# A nanobody interface on a Thermincola PRC-barrel domain

A tyrosine on a β-strand marks this site on the PRC-barrel domain protein from Thermincola. Leucines and methionines form a nonpolar patch beside it, and a short glycine–arginine–aspartate loop follows it in the chain. Nothing here rests on measurement: every structure and outcome is a computed prediction.

Target sequence: MEKLRKGRELIGLSVVELNSGKNLGEVKDILYSPIENKVMAFLIADNGWFWGAKVLPYEEALYIGRDMVMVSDAGKIHNTKYHSDYNKMYQDRIDIRGCQLISGAGEIMGTIQDIIINPAGRITGYELSNGVIDDILKGRKVLAVPDNMVISDDVVIVTAGTNVKNSI

Starting nanobody: EVQLVESGGGLVQPGGSLRLSCAASDYTSGIAMNGWYRQAPGKGREFVAAILDNGNTYYADSVKGRFTISRDNSKNTVYLQMNSLRAEDTAVYYCAALFDRVSTPFYWGQGTQVTVSS

Predicted complex (target, then binder):
Amino acid sequence: MEKLRKGRELIGLSVVELNSGKNLGEVKDILYSPIENKVMAFLIADNGWFWGAKVLPYEEALYIGRDMVMVSDAGKIHNTKYHSDYNKMYQDRIDIRGCQLISGAGEIMGTIQDIIINPAGRITGYELSNGVIDDILKGRKVLAVPDNMVISDDVVIVTAGTNVKNSI
Amino acid sequence: EVQLVESGGGLVQPGGSLRLSCAASDYTSGIAMNGWYRQAPGKGREFVAAILDNGNTYYADSVKGRFTISRDNSKNTVYLQMNSLRAEDTAVYYCAALFDRVSTPFYWGQGTQVTVSS
């Protein structure tokens, strides 16, 4: 059975270097694509647009556990300022967390709170919130990855037939 | 806490073989990786081989094709089969365990000497 986790469960994980056992930092956020439906990289540091960001490509992680991410060596962590492909990935990132989700018929379905990912880094769904009190009483729902998604400003519109389930 | 005990070191001629063993005493859960590291005189400790909890293995370029790491979970023992040994493989070999924990990344054994000499 596939082990699913929420994107926020990756935030705060220690990054450990296999070759030395040294702590290289911690995961500050995840960089993902709702278009490609995958996690692209871990954000290790964000020193602003002048100094660039440090990213660990998802495929370079040898182990992603409860409390740590293992990488072979520090050279797998790239500064976006000195690497054009990673800089483009970082600058062009699309973040739909916090966006309002609306059906094709205009019905408000909730707010996207997080992504749901499998061990390979594939996005399998999105966690939805309908407000703090409703979330406490009823739990959150999960939207399975829709066939079509239109992203505009703070709104995400999905086609009819998308599946919404209770959160895991 | 976890104690790691290496064995199997010794003196061997170039081209020979040795098998190192690493027994864990108090291992229970949360292990992410078992590994072997080595330190030659006057040099820093370097990575040799690792076996992850999912069974994937990793090797330093200098030992690929000659060394094989394996694990017997029933005995809580990790092995390093070293073939085609060379003089540059001479070092103290350390067993390591990495646990998926916030504050305690690596546990180290005391080391076992491997000497490759004609």
């Amino acid at each position: 059975m596939e082990k699913l986790r929420k994107g926020r469960e990756l935030i705060g994980l220690s990054v450990v270097e296999l070759n030395s056992g040294k702590n290289l930092g911690e995961v500050k956020d995840i960089l993902y694509s709702p278009i490609e439906n995958k996690v692209m990289a871990f954000l290790i540091a964000d020193n602003g647009w002048f100094w660039g960001a440090k990213v660990l490509p998802y495929e370079e992680a040898l182990y992603i556990g409860r409390d740590m991410v293992m990488v072979s060596d520090a050279g797998k962590i790239h500064n976006t300022k000195y690497h054009s492909d990673y800089n483009k990935m970082y600058q062009d990132r699309i973040d739909i967390r916090g966006c309002q989700l609306i059906s094709g018929a205009g019905e408000i379905m909730g707010t996207i709170q997080d992504i749901i990912i499998n061990p390979a880094g594939r996005i399998t769904g999105y966690e939805l919130s309908n407000g703090v009190i409703d979330d406490i009483l009823k739990g959150r729902k999960v939207l399975a990855v829709p066939d079509n998604m239109v992203i505009s400003d703070d709104v995400v519109i999905v086609t009819a037939g998308t599946n919404v389930k209770n959160s895991i | 806490e976890v104690q790691l005990v290496e064995s199997g070191g010794g003196l061997v001629q170039p081209g020979g073989s040795l098998r190192l063993s690493c027994a864990a005493s108090d291992y229970t859960s949360g292990i992410a990786m078992n590994g072997w590291y080595r330190q030659a005189p006057g040099k820093g400790r370097e990575f040799v081989a690792a076996i992850l909890d999912n069974g994937n293995t990793y090797y330093a370029d200098s030992v690929k094709g000659r060394f094989t790491i394996s694990r017997d979970n029933s005995k809580n023992t990790v092995y390093l089969q070293m073939n085609s040994l060379r003089a540059e493989d001479t070092a103290v070999y350390y067993c390591a365990a990495l646990f998926d924990r916030v504050s305690t990344p690596f546990y180290w054994g005391q080391g076992t000497q491997v000497t490759v000499s004609s």

Numbering runs sequentially along each chain. The binder's CDR1 places A32 against target Y63, and M33 against L18 and M70. In CDR2, A50 meets target L18, while L52 and Y58 meet L62. Framework Y37 hydrogen-bonds to the target's L18 backbone, and F47 rests on L18 and N19. CDR3 reaches both target methionines, M68 and M70, and the G65–D67 loop. Each step edits the current lead, the best design so far.

## CDR3 and the target's loops

Step 1 combines D100I and F106H, and predicted affinity is severely compromised. In the lead, binder D100 hydrogen-bonds to target Y63 and the backbone of R66, D67 and M68, while F106 lies against G21. The variant has no reliable placement. Isoleucine cannot make those side-chain bonds, a plausible cause, although the edits are not separated.

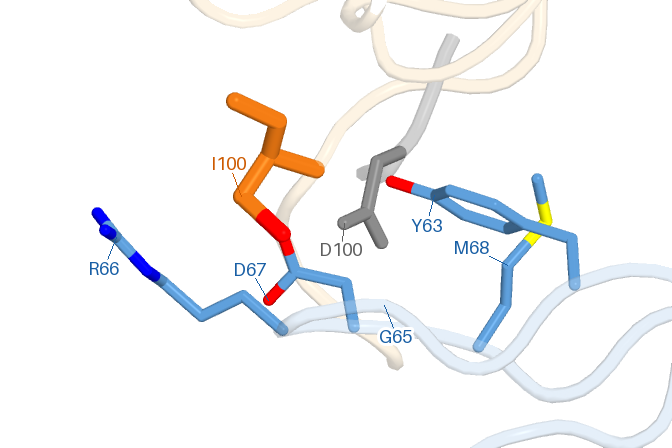
D100I beside target Y63 and G65–M68, with the old side chain gray, the new one orange and target residues blue. Throughout, dashed lines are the polar contacts of just the one model drawn; the text counts only contacts that most of the models share.

Step 2 introduces Y58I, L98F and P105G, and the computed verdict is roughly neutral, leaving the lead unchanged. The binder shifts: position 58 trades target L62 for L18 and M70, and position 98 keeps M68 but trades M70 for S14 and V16. Position 105 makes no lasting contact either way. Gains and losses appear to balance.

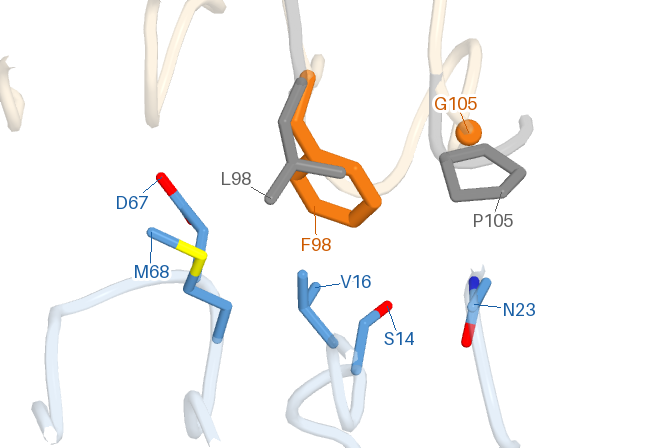
L98F and P105G with target S14, V16 and M68, the old binder superposed on the new pose.

In step 3, the M33Y and D100N variant shows far poorer predicted binding, and no dependable pose emerges. Tyrosine may crowd target L18 and M70 where flexible methionine fits, while asparagine removes a charge suited to backbone NH groups. Either could be responsible.

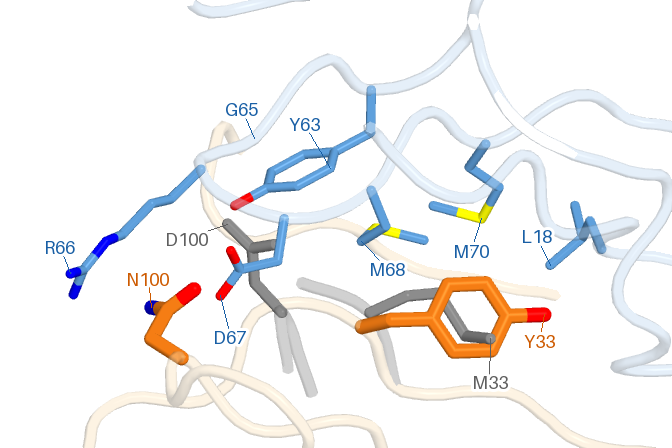
D100N and M33Y laid onto the earlier pose, with target L18, Y63, G65–M68 and M70.

## Around target Y63 and M68

In step 4, L52F produces tighter predicted binding and is carried forward. The CDR2 phenylalanine keeps leucine's contacts with target L62 and M70 and adds Y63. Binder D53 also gains packing and a hydrogen bond with Y63, and Y58 reaches target S72. The broader ring probably covers this patch more fully.

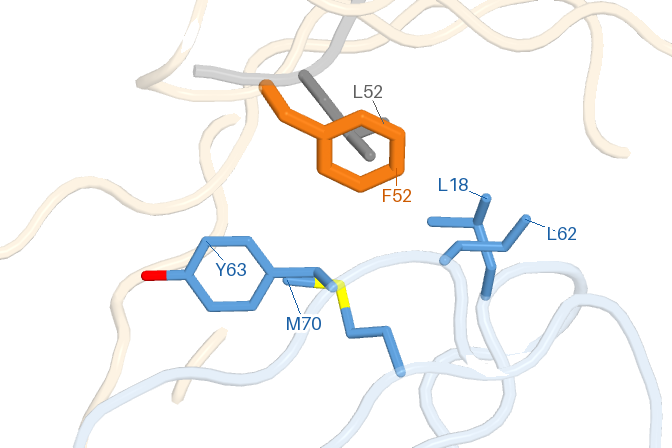
L52F among target L18, L62, Y63 and M70.

Edited by R101T, V102P and T104L in step 5, the nanobody is expected to bind more strongly, and all three edits are kept. Binder L104 reaches target S14 and M68, where threonine had no stable contact. P102 stays against D67, position 101 remains peripheral, and the D100 backbone gains a hydrogen bond to target R66. Added nonpolar contact and a stiffer CDR3 may both contribute.

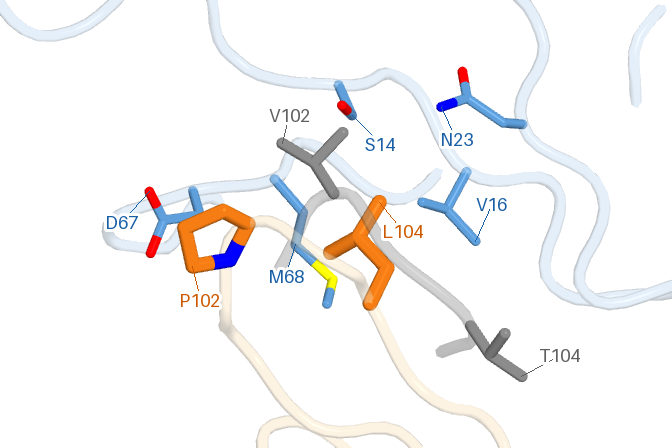
T104L and V102P with target S14, D67 and M68, the old binder superposed on the new pose.

After A32G and F106W in step 6, modelled affinity improves, and this variant becomes the current lead. Glycine only grazes target Y63 and M68, which alanine touched, while tryptophan keeps the contact with G21. Binder N54 now meets Y63, but the D53–Y63 and D100 backbone–R66 hydrogen bonds disappear, as does L104's contact with S14. These contacts do not readily explain the gain.

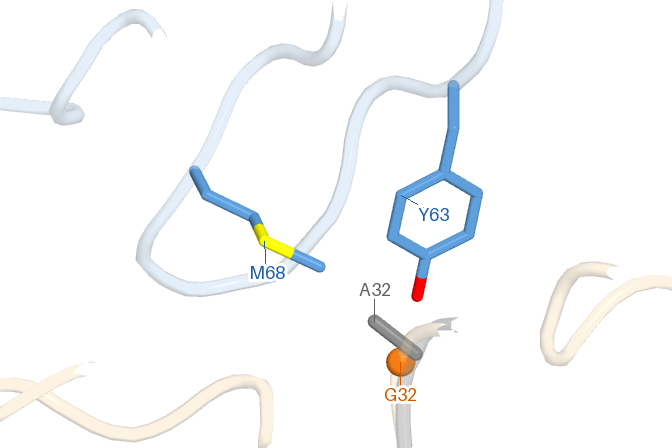
A32G beside target Y63 and M68.

## The CDR2 and CDR3 surfaces

Step 7 combines A50Y, Y58V and P102F, and predicted affinity falls sharply, with no reliable pose. In the lead, binder A50 sits against target L18, Y58 spans L18, L62 and S72, and P102 touches D67. Tyrosine may not fit in alanine's space, and valine probably lacks the reach of Y58, but no edit is isolated.

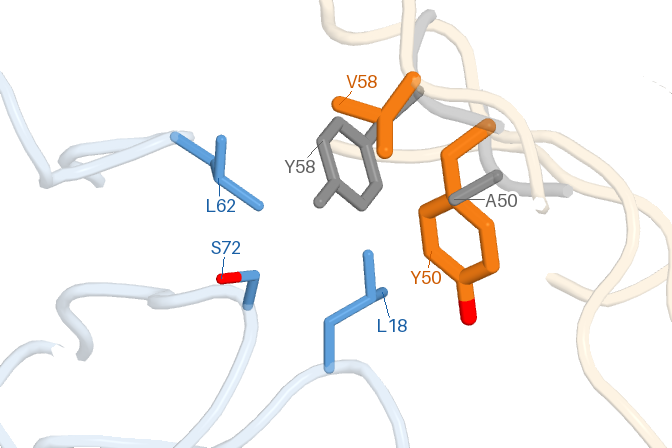
Y58V and A50Y near target L18, L62 and S72.

Step 8 introduces F52L, D100I and P102Y, and the computed verdict is strongly destabilizing for binding. The variant cannot be placed with any certainty. It gives up the ring against target L62, Y63 and M70, the carboxylate that binds the loop, and the proline beside D67, so several causes are possible.

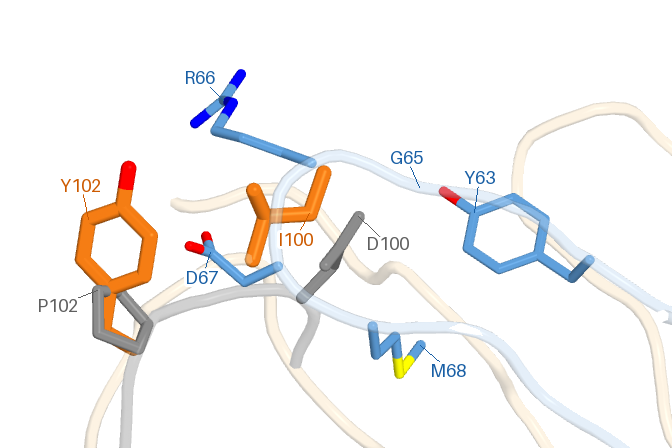
D100I and P102Y laid onto the earlier pose, beside target Y63 and G65–M68.

In step 9, the L98Y and L104K variant shows much poorer predicted binding. Binder Y98 retains target M68 and M70 and adds V16, but K104 leaves M68. The binder's A50 also loses L18, and P102 loses D67, although D53 regains its bond to Y63. A hydroxyl and a charge may suit this nonpolar surface less well than the leucines do.

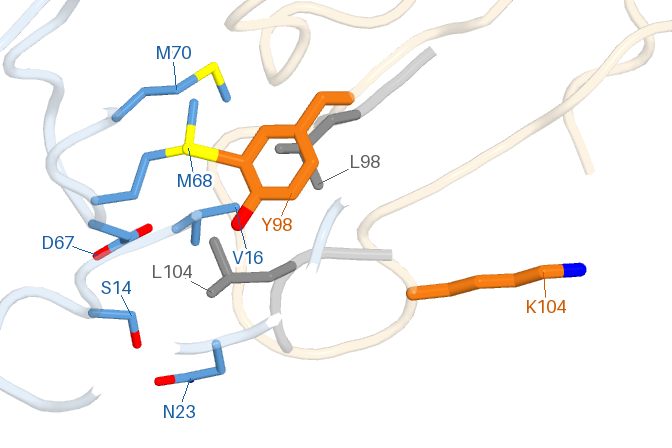
L98Y and L104K near target V16, D67, M68 and M70.

In step 10, D53R produces about the same predicted binding as the current lead and is not kept. Both side chains lie against target Y63, and the binder's D100 backbone regains its bond to R66. Tolerance of a charge reversal suggests that charge matters little here.

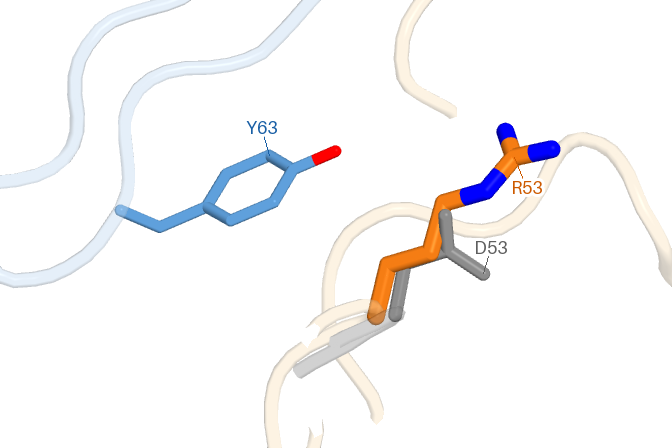
D53R beside target Y63.

Edited by F52I in step 11, the nanobody is expected to bind far less strongly. Isoleucine keeps target Y63 and M70 but loses L62. Binder N54, Y58 and L98 lose Y63, S72 and M70 respectively, though Y58 gains a hydrogen bond to the L62 backbone. This single edit suggests that hydrophobicity is insufficient and that the ring's size and shape matter.

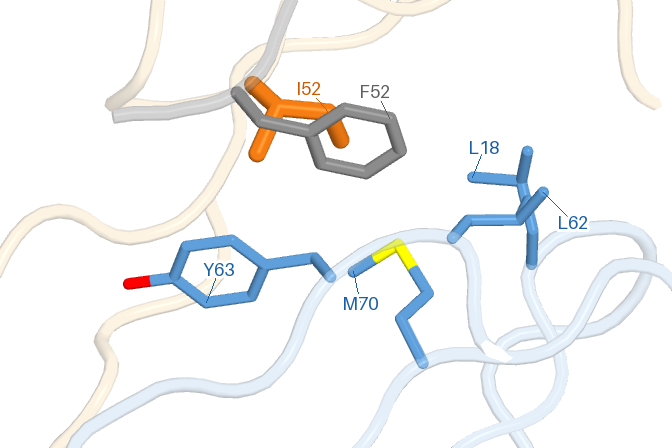
F52I among target L18, L62, Y63 and M70.

After F52L, D53G and L104F in step 12, modelled affinity is greatly reduced. Binder L52 loses target M70, and G53 scarcely reaches Y63. F104 adds S14 and V16 to its M68 contact, and binder N54 bonds to the L62 backbone, but these gains do not compensate. Weaker CDR2 packing would agree with steps 4 and 11.

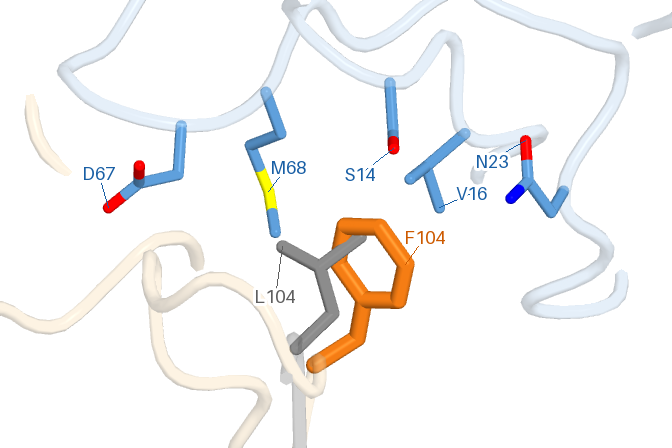
L104F near target S14, V16 and M68.

Step 13 combines Y58K and L98F, and predicted affinity is compromised. Binder K58 keeps target L18 and L62 but loses S72, while F98 adds V16 to the methionine contacts. Binder N54 also leaves Y63. Since L98F appeared in a neutral combination in step 2, the lysine may be the costlier edit, though that background and pose differed.

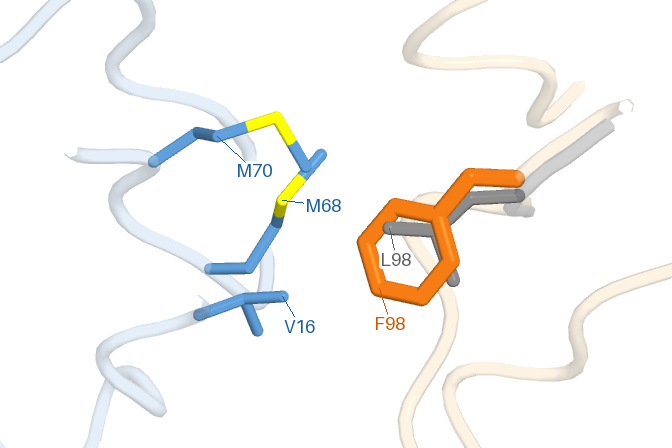
L98F against target V16, M68 and M70.

## The G65–D67 loop and the interface margins

Step 14 introduces D100S alone, and the computed verdict is destabilizing for binding. Serine keeps a hydrogen bond to the target's D67 backbone but loses those to Y63, R66 and M68. Aspartate's longer, forked side chain apparently earns its place despite the like charge of target D67 nearby.

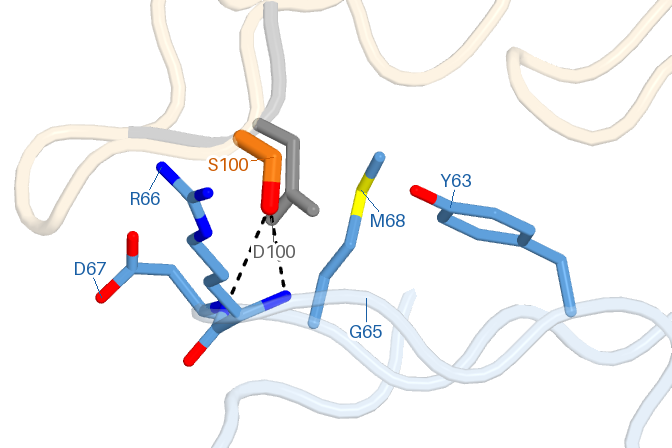
D100S beside target Y63 and G65–M68.

In step 15, the G30N variant shows essentially unchanged predicted binding and is not adopted. Neither residue at this CDR1 position makes a persistent contact with the target, which probably explains the indifference.

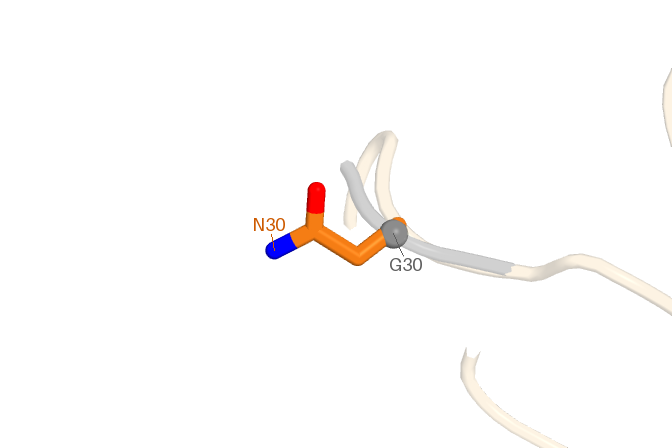
G30N, with no target residue near enough to draw.

In step 16, Y58R and P102R produce looser predicted binding than the current lead. Binder R58 holds target L18 and L62 but loses S72. Although opposite in charge to target D67, R102 only brushes it, whereas proline rested against it. A nearby acid does not guarantee a salt bridge.

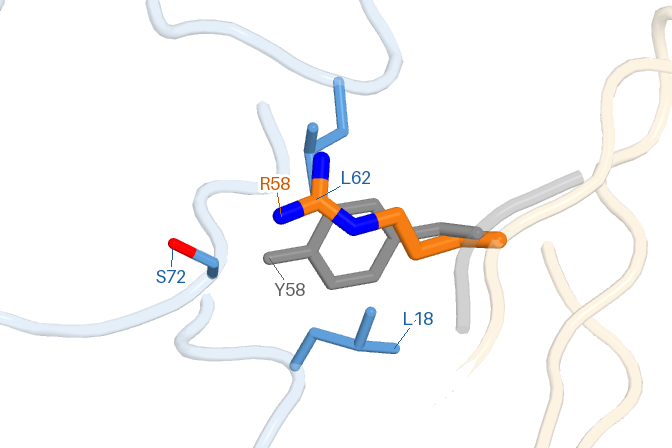
Y58R near target L18, L62 and S72.

Edited by G32N, F52L and P102R in step 17, the nanobody is expected to bind much less strongly. Binder N32 hydrogen-bonds to target Y63, and the R102 backbone to D67. However, L52 retains only Y63, and binder N54, Y58 and L98 lose Y63, S72 and M70 respectively. The new polar contacts seem unable to replace the lost packing.

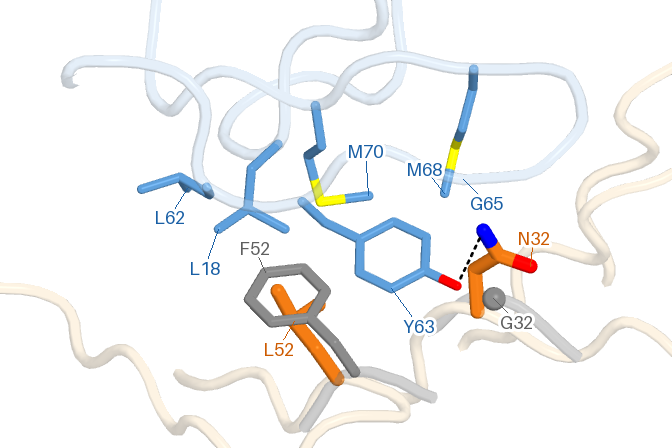
F52L and G32N with target L62, Y63, M68 and M70.

## The interface as a whole

The best design is the lead from step 6, carrying A32G, L52F, R101T, V102P, T104L and F106W. It is predicted to bind far better than the starting nanobody, through a well-defined interface.

Final sequence: EVQLVESGGGLVQPGGSLRLSCAASDYTSGIGMNGWYRQAPGKGREFVAAIFDNGNTYYADSVKGRFTISRDNSKNTVYLQMNSLRAEDTAVYYCAALFDTPSLPWYWGQGTQVTVSS

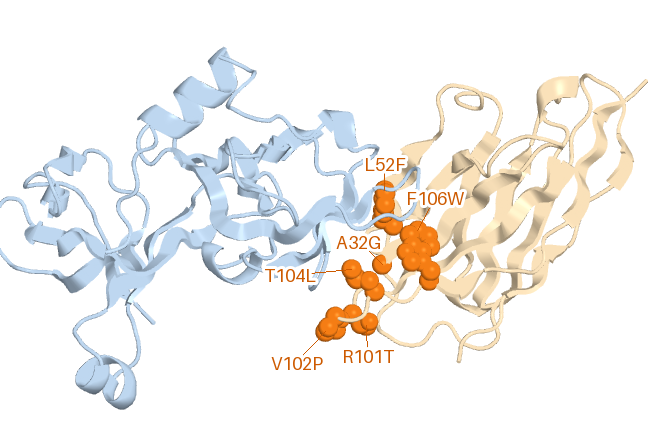
The final complex, with the target pale blue, the binder pale orange and side chains that differ from the start as orange spheres.

The predictions favor phenylalanine at binder position 52, spanning target L62, Y63 and M70, and aspartate at 100, hydrogen-bonding to Y63 and the R66–M68 backbone. Single edits support both. Combined edits more tentatively favor leucines at 98 and 104 over the target's methionines, tyrosine at 58, a small residue at 50, proline at 102, and glycine at 32 paired with tryptophan at 106. Binder M33, Y37 and F47 remain around target L18, while positions 30 and 53 each tolerate the single edit tried there.

The predictions argue against leucine or isoleucine at 52, removal of the carboxylate at 100 and, less certainly, positive charges at 58, 102 or 104. They favor preserving the nonpolar packing over adding hydrogen bonds at its expense.